The binder covers a largely nonpolar patch on a short chain dehydrogenase from Paenibacillus, formed by two helical stretches and the loops that lead into them. Leucine, valine and proline make up much of this surface, with polar and charged side chains among them. The binder is a helical miniprotein of 94 residues.

Target sequence: MDEAMMVVSTGHGEAGKNFVDVLLKRGFAVVVLVHSEEEGEQLQSLGAVTVRYIQEMADRNQLPLEFVVKNAFVFENSLPQCCQDIELCRSLCPQQLYVVSSNRAPVGLVYKGLGATYVIHSRSGDVSFLL

Starting binder sequence: MTRAERNAAKRAELNKIADKIIALVEEHIRKYGGSREMRQALEAFKEVRNSSVGPKEVYRVFALIADLFAKHLNPEDARKLLELIAEMKRVAYA

Predicted complex (target, then binder):
């Protein structure tokens, strides 16, 4: 079973898309979970990325996995959505779960309580250093 | 009653309890002022209150934010907060 890096939601701006692009250029297998068709279409233009829609996964009651999730990266969009994204990611049993948050340190404690391994506070959202 | 109708009823009841928690925290801030952390936690709590997150999930998030409130409340208000969170748990898992 192949390993993949997982990105959940691309967050605000270009940070999530840029990170997916970096992952692809470095040769990682990448799966991206998205909330919208627009987000999915933008990501498919970057290269050979597997895109899954979170709504479709919820409707099927389980996530079909062709891969083992190595690291998962949730890009915070909003607090309630990020909390849901963390719980979805946790159900996929990643080795490490990163949340990329633009601010608000107390919110980071909530994300850790839900199961995030690390919360990275970054205004740019650039987490390429984790690779 | 359908599952969707039960979940909507639970969310409405959880929101009523959340509004009591908001009022408790706002009264504290009015009387004593609020730290930046407490004010940010309150705004987060309100954002979650207004979300469409399901009953069990929203309870878990409310409980985690409430831990931030408890750091700043006097013992009597902290006790009231914990009682309200316990009530939320009973509603969410009923």
């Amino acid at each position: 079973m192949d390993e993949a890096m997982m990105v959940v939601s691309t967050g605000h701006g270009e940070a999530g898309k840029n990170f997916v692009d970096v992952l692809l250029k470095r040769g990682f297998a990448v799966v991206v979970l998205v909330h919208s068709e627009e987000e999915g279409e933008q990501l498919q233009s970057l290269g050979a990325v597997t895109v899954r829609y979170i709504q479709e996964m919820a409707d099927r009651n389980q996530l079909p996995l062709e891969f083992v999730v190595k690291n998962a990266f949730v890009f915070e969009n909003s607090l309630p959505q990020c909390c849901q994204d963390i719980e979805l990611c946790r159900s996929l049993c990643p080795q490490q779960l990163y949340v990329v948050s633009s601010n608000r340190a107390p919110v980071g404690l909530v994300y850790k309580g839900l199961g995030a391994t690390y919360v990275i506070h970054s205004r740019s959202g650039d987490v390429s250093f984790l690779l | 009653m359908t599952r969707a109708e039960r979940n909507a009823a639970k969310r409405a009841e959880l929101n009523k309890i959340a509004d009591k928690i908001i009022a408790l925290v706002e009264e504290h801030i009015r009387k004593y002022g609020g730290s930046r952390e407490m004010r940010q936690a309150l705004e987060a709590f309100k954002e979650v209150r207004n979300s469409s997150v399901g009953p069990k999930e929203v309870y878990r998030v409310f409980a985690l934010i409430a831990d931030l409130f408890a750091k700043h409340l006097n013992p009597e208000d902290a006790r009231k907060l914990l009682e309200l969170i316990a009530e939320m748990k009973r509603v969410a898992y009923a």

All structures and binding outcomes described here are computed predictions, not measurements. Each variant is made from, and compared with, the baseline, meaning the best design up to that point. Edited positions always belong to the binder.

The first variant combines R to S at position 60 with K to M at position 71, and is strongly disfavored by the calculation. Both sit in binder helix 3, where R60 forms a salt bridge with target E87 and K71 only grazes target L109. The variant cannot be placed reliably on the target. Loss of the charge pair is a plausible cause, although the two edits cannot be separated.

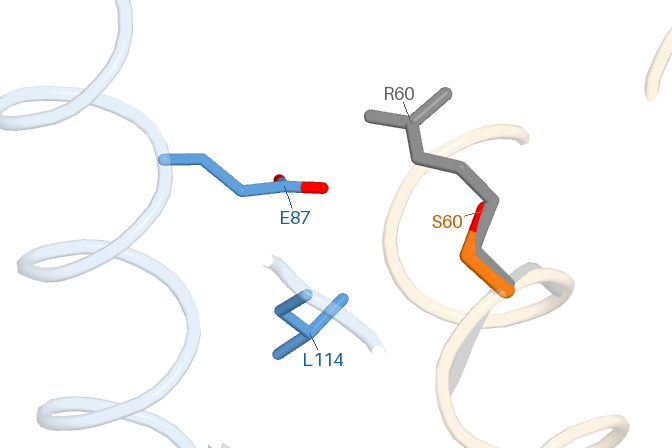
R to S at position 60, overlaid on the baseline pose, with the old side chain in gray, the new one in orange, and target E87 and L114 in blue. Dashes in these pictures mark polar contacts in a single prediction; some don't hold up in repeat predictions, and the text doesn't count them.

Changing L to Q at position 68 is predicted to be deleterious. This helix 3 leucine rests against target P106, and with glutamine the binding mode becomes uncertain. A polar amide is probably a poor partner for the nonpolar proline ring.

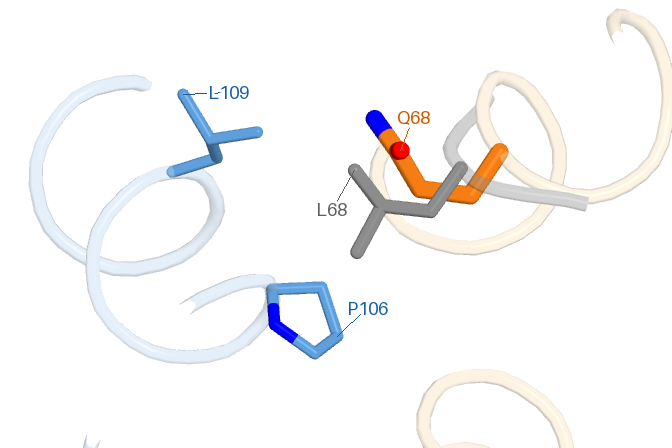
L to Q at position 68, with target P106 and L109.

The variant with F to M at position 45 ranks lower. F45, in helix 2, has no consistent contact with the target, yet its replacement leaves no dependable model of the complex. The contacts do not explain this; the ring may support the binder's own fold.

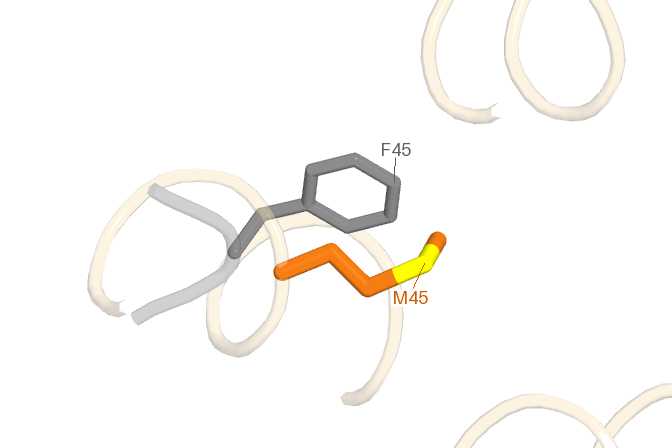
F to M at position 45, with no target residue near enough to draw.

With R to E at position 36 and Q to L at position 40, the modelled interface improves. In helix 2, R36 has no stable target partner and Q40 just brushes target P106. After the edits, E36 forms a salt bridge with target R104, while L40 lies against target R104 and A105. Charge complementarity and nonpolar packing could each contribute, and both edits enter the baseline.

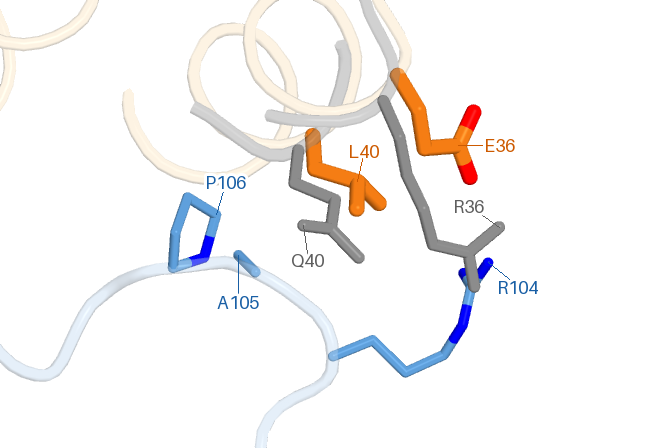
Q to L at position 40 and R to E at position 36, with target R104, A105 and P106.

An edit of A to M at position 41 ranks far lower. The alanine, in helix 2, makes only marginal contact with target P106, and the methionine variant has no well-defined placement. There may be too little room here for a long side chain.

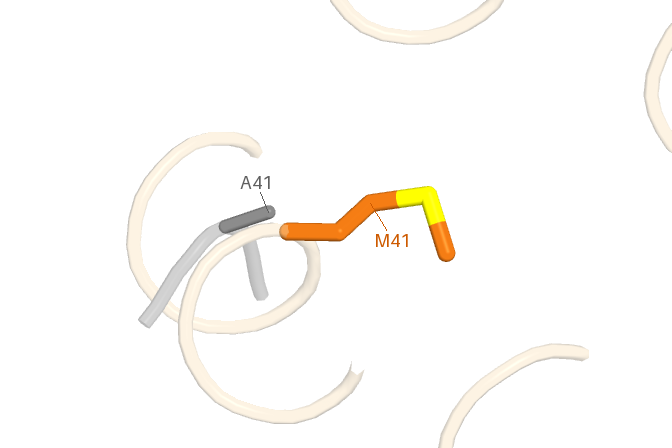
A to M at position 41, overlaid on the baseline pose, with no target residue within drawing range.

The edit L to I at position 64 is disfavored. Either side chain reaches from helix 3 to target V110, G113 and L114, but the surroundings shift. Binder L40 trades target A105 for P106, binder I65 gains target V110, and binder E37 loses target P106. Isoleucine branches closer to the backbone, which may alter how the helices sit on the target.

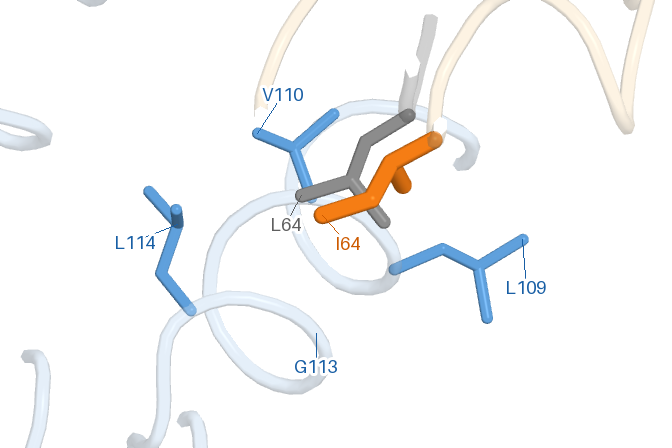
L to I at position 64, with target L109, V110, G113 and L114.

On changing E to H at position 37, the modelled interface deteriorates. The glutamate, in helix 2, leans on target P106, whereas histidine yields no trustworthy arrangement of the two chains. A rigid ring may fit beside the proline less readily than a flexible side chain.

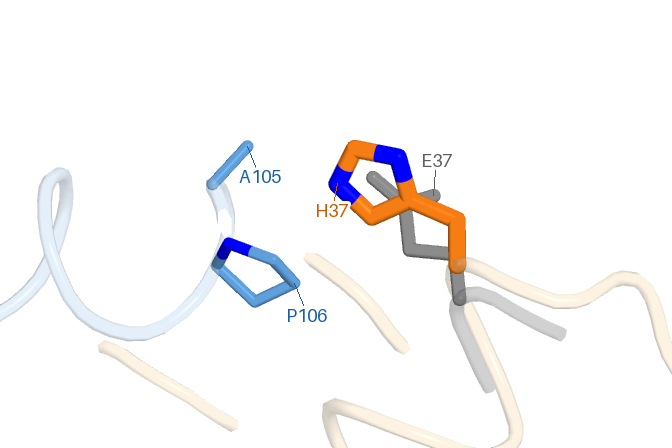
E to H at position 37, with target A105 and P106.

Together, V to W at position 48 and R to K at position 60 are predicted to be highly deleterious. In the baseline, V48 of helix 2 meets target L79 and R60 pairs with target E87; the variant's contacts cannot be assigned. Tryptophan may be too bulky, and lysine, though still positive, may not reproduce the geometry of arginine. Either edit could be responsible.

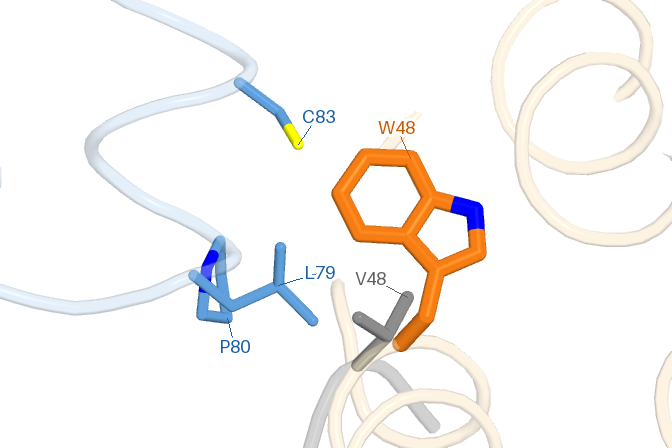
V to W at position 48, with target L79, P80 and C83.

The edit V to L at position 53 is strongly favored by the calculation and is carried forward. This loop residue touches target P80 and Q84 both before and after, so new partners do not account for the gain. The longer leucine presumably fills the space against the same residues more closely.

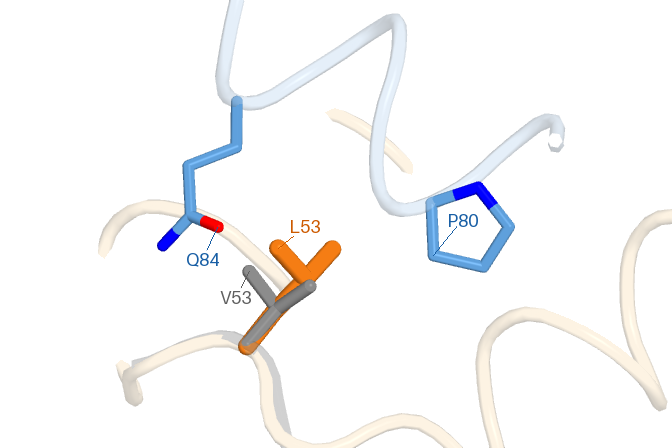
V to L at position 53, with target P80 and Q84.

With L to M at position 64, the modelled interface deteriorates sharply. Methionine retains the contacts with target V110, G113 and L114, which leaves the cause unclear. Taken with the isoleucine variant, the result suggests that this surface suits the particular shape of leucine, and that hydrophobicity alone is insufficient.

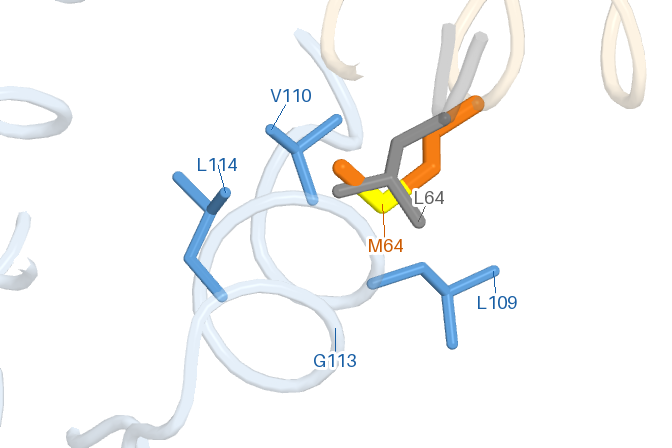
L to M at position 64, with target L109, V110, G113 and L114.

A variant carrying V to Y at position 48 ranks much lower. The valine's contact with target L79 gives way to a complex that cannot be modelled with confidence. Since this edit is made alone, it supports the inference that a large aromatic ring fits poorly here.

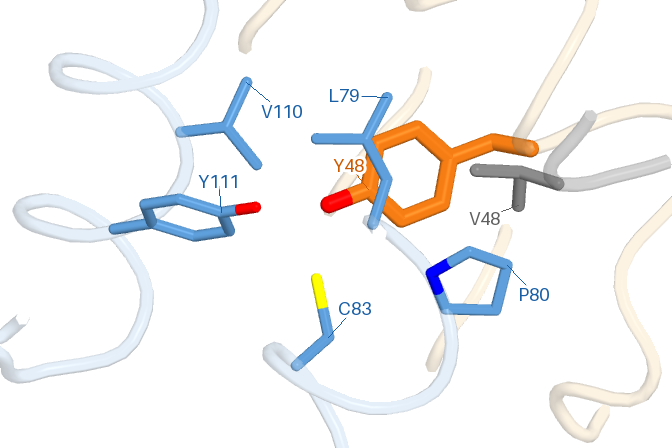
V to Y at position 48, with target L79, P80, C83, V110 and Y111.

The edit V to M at position 48 is disfavored. Methionine keeps the valine's contact with target L79 and extends to P80 and C83, so a wider reach need not mean a better fit. Its flexibility may make it less disruptive than tyrosine at a site that appears to prefer a compact residue.

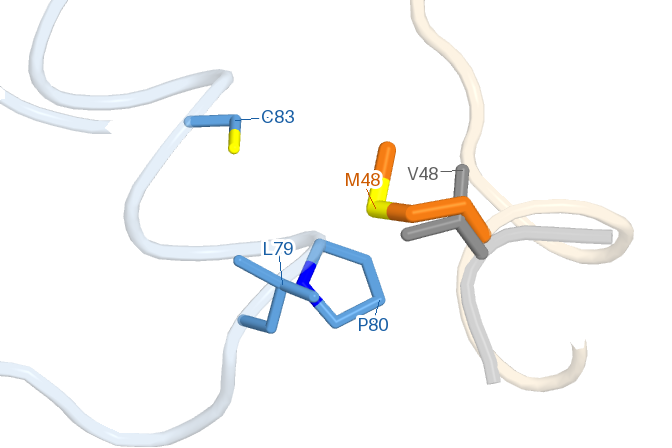
V to M at position 48, with target L79, P80 and C83.

Changing E to K at position 47 is predicted to be severely deleterious. E47, in helix 2, lies against target P80, and the lysine variant finds no reliable position on the target. Contact with an uncharged proline does not explain such sensitivity, which may reflect wider electrostatics or interactions within the binder.

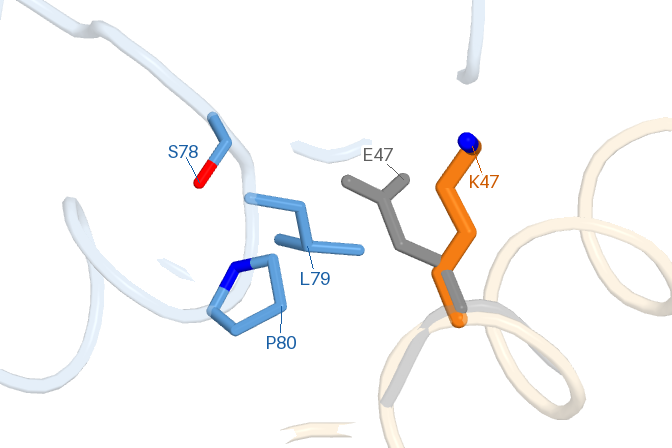
E to K at position 47, overlaid on the baseline pose, with target S78, L79 and P80.

The combination of L to Q at position 40 and F to A at position 69 ranks lower. Where L40 contacts target R104 and A105, glutamine contacts R104 and P106. Position 69, in helix 3, has no persistent target contact in either form. Poorer nonpolar packing at 40 or lost internal support at 69 could be the cause, so the contribution of L40 remains unresolved.

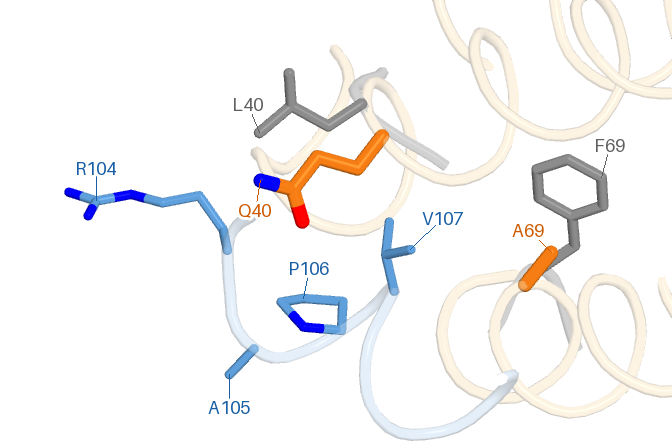
L to Q at position 40 and F to A at position 69, with target R104, A105, P106 and V107.

The edit E to L at position 57 is predicted to be beneficial and joins the baseline. E57, in helix 3, holds a negative charge close to that of target E87. Leucine instead settles against target Q84 and E87, and binder R60 gains a contact with target L114. The edit probably both relieves repulsion and adds packing.

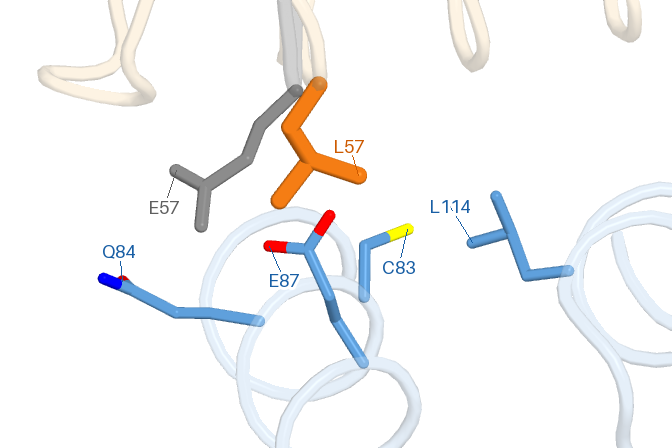
E to L at position 57, with target C83, Q84, E87 and L114.

A change of S to P at position 35 is disfavored by the calculation. Neither residue in this loop engages the target consistently, although in the variant binder L40 gains target P106 and binder L68 gains target L109. These additions do not explain the outcome; proline may constrain the backbone leading into helix 2.

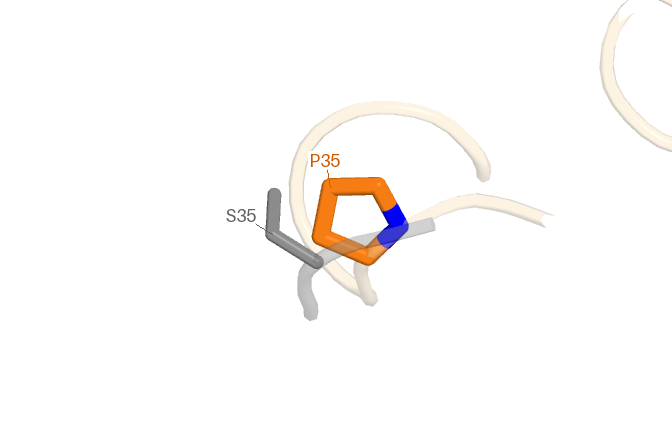
S to P at position 35, with no target residue close enough to show.

The best design overall carries R to E at position 36, Q to L at position 40, V to L at position 53 and E to L at position 57. It ranks far higher than the start, and its interface is predicted with confidence.

Final binder sequence: MTRAERNAAKRAELNKIADKIIALVEEHIRKYGGSEEMRLALEAFKEVRNSSLGPKLVYRVFALIADLFAKHLNPEDARKLLELIAEMKRVAYA

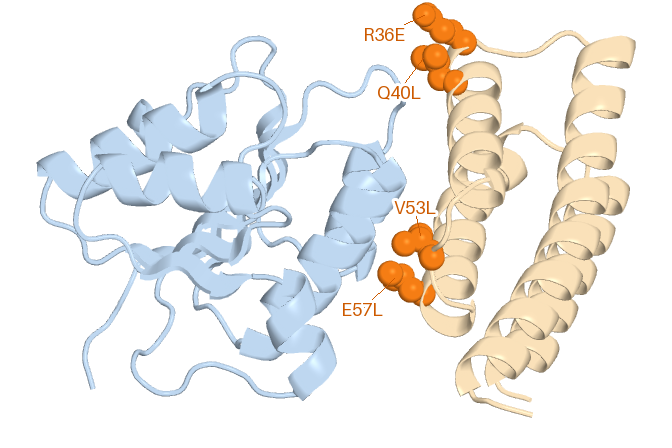
The whole final complex, with the target in pale blue, the binder in pale orange, and side chains that differ from the start as orange spheres.

Against this target, the predictions favor closely fitted aliphatic side chains. Along the target stretch from L79 to E87, they favor a compact valine at binder position 48 and leucines at 53 and 57, accompanied by binder E47 and S51 on target P80 and binder V61 on target C83 and L114. Along the stretch from R104 to L114, binder leucines at 40, 64 and 68 carry the packing. The preferred charges complement the target, with binder R60 pairing with target E87 and glutamate at binder position 36 near target R104. Neither position is varied alone, however, and the E36 salt bridge is not among the final model's contacts.

The predictions argue against larger residues at binder positions 41 and 48, isoleucine or methionine at 64, a polar amide at 68, and a negative charge at 57 beside target E87. They also favor keeping binder S35, E37, F45 and E47, where the replacements tried all rank lower even though the original residues make limited contact with the target or none.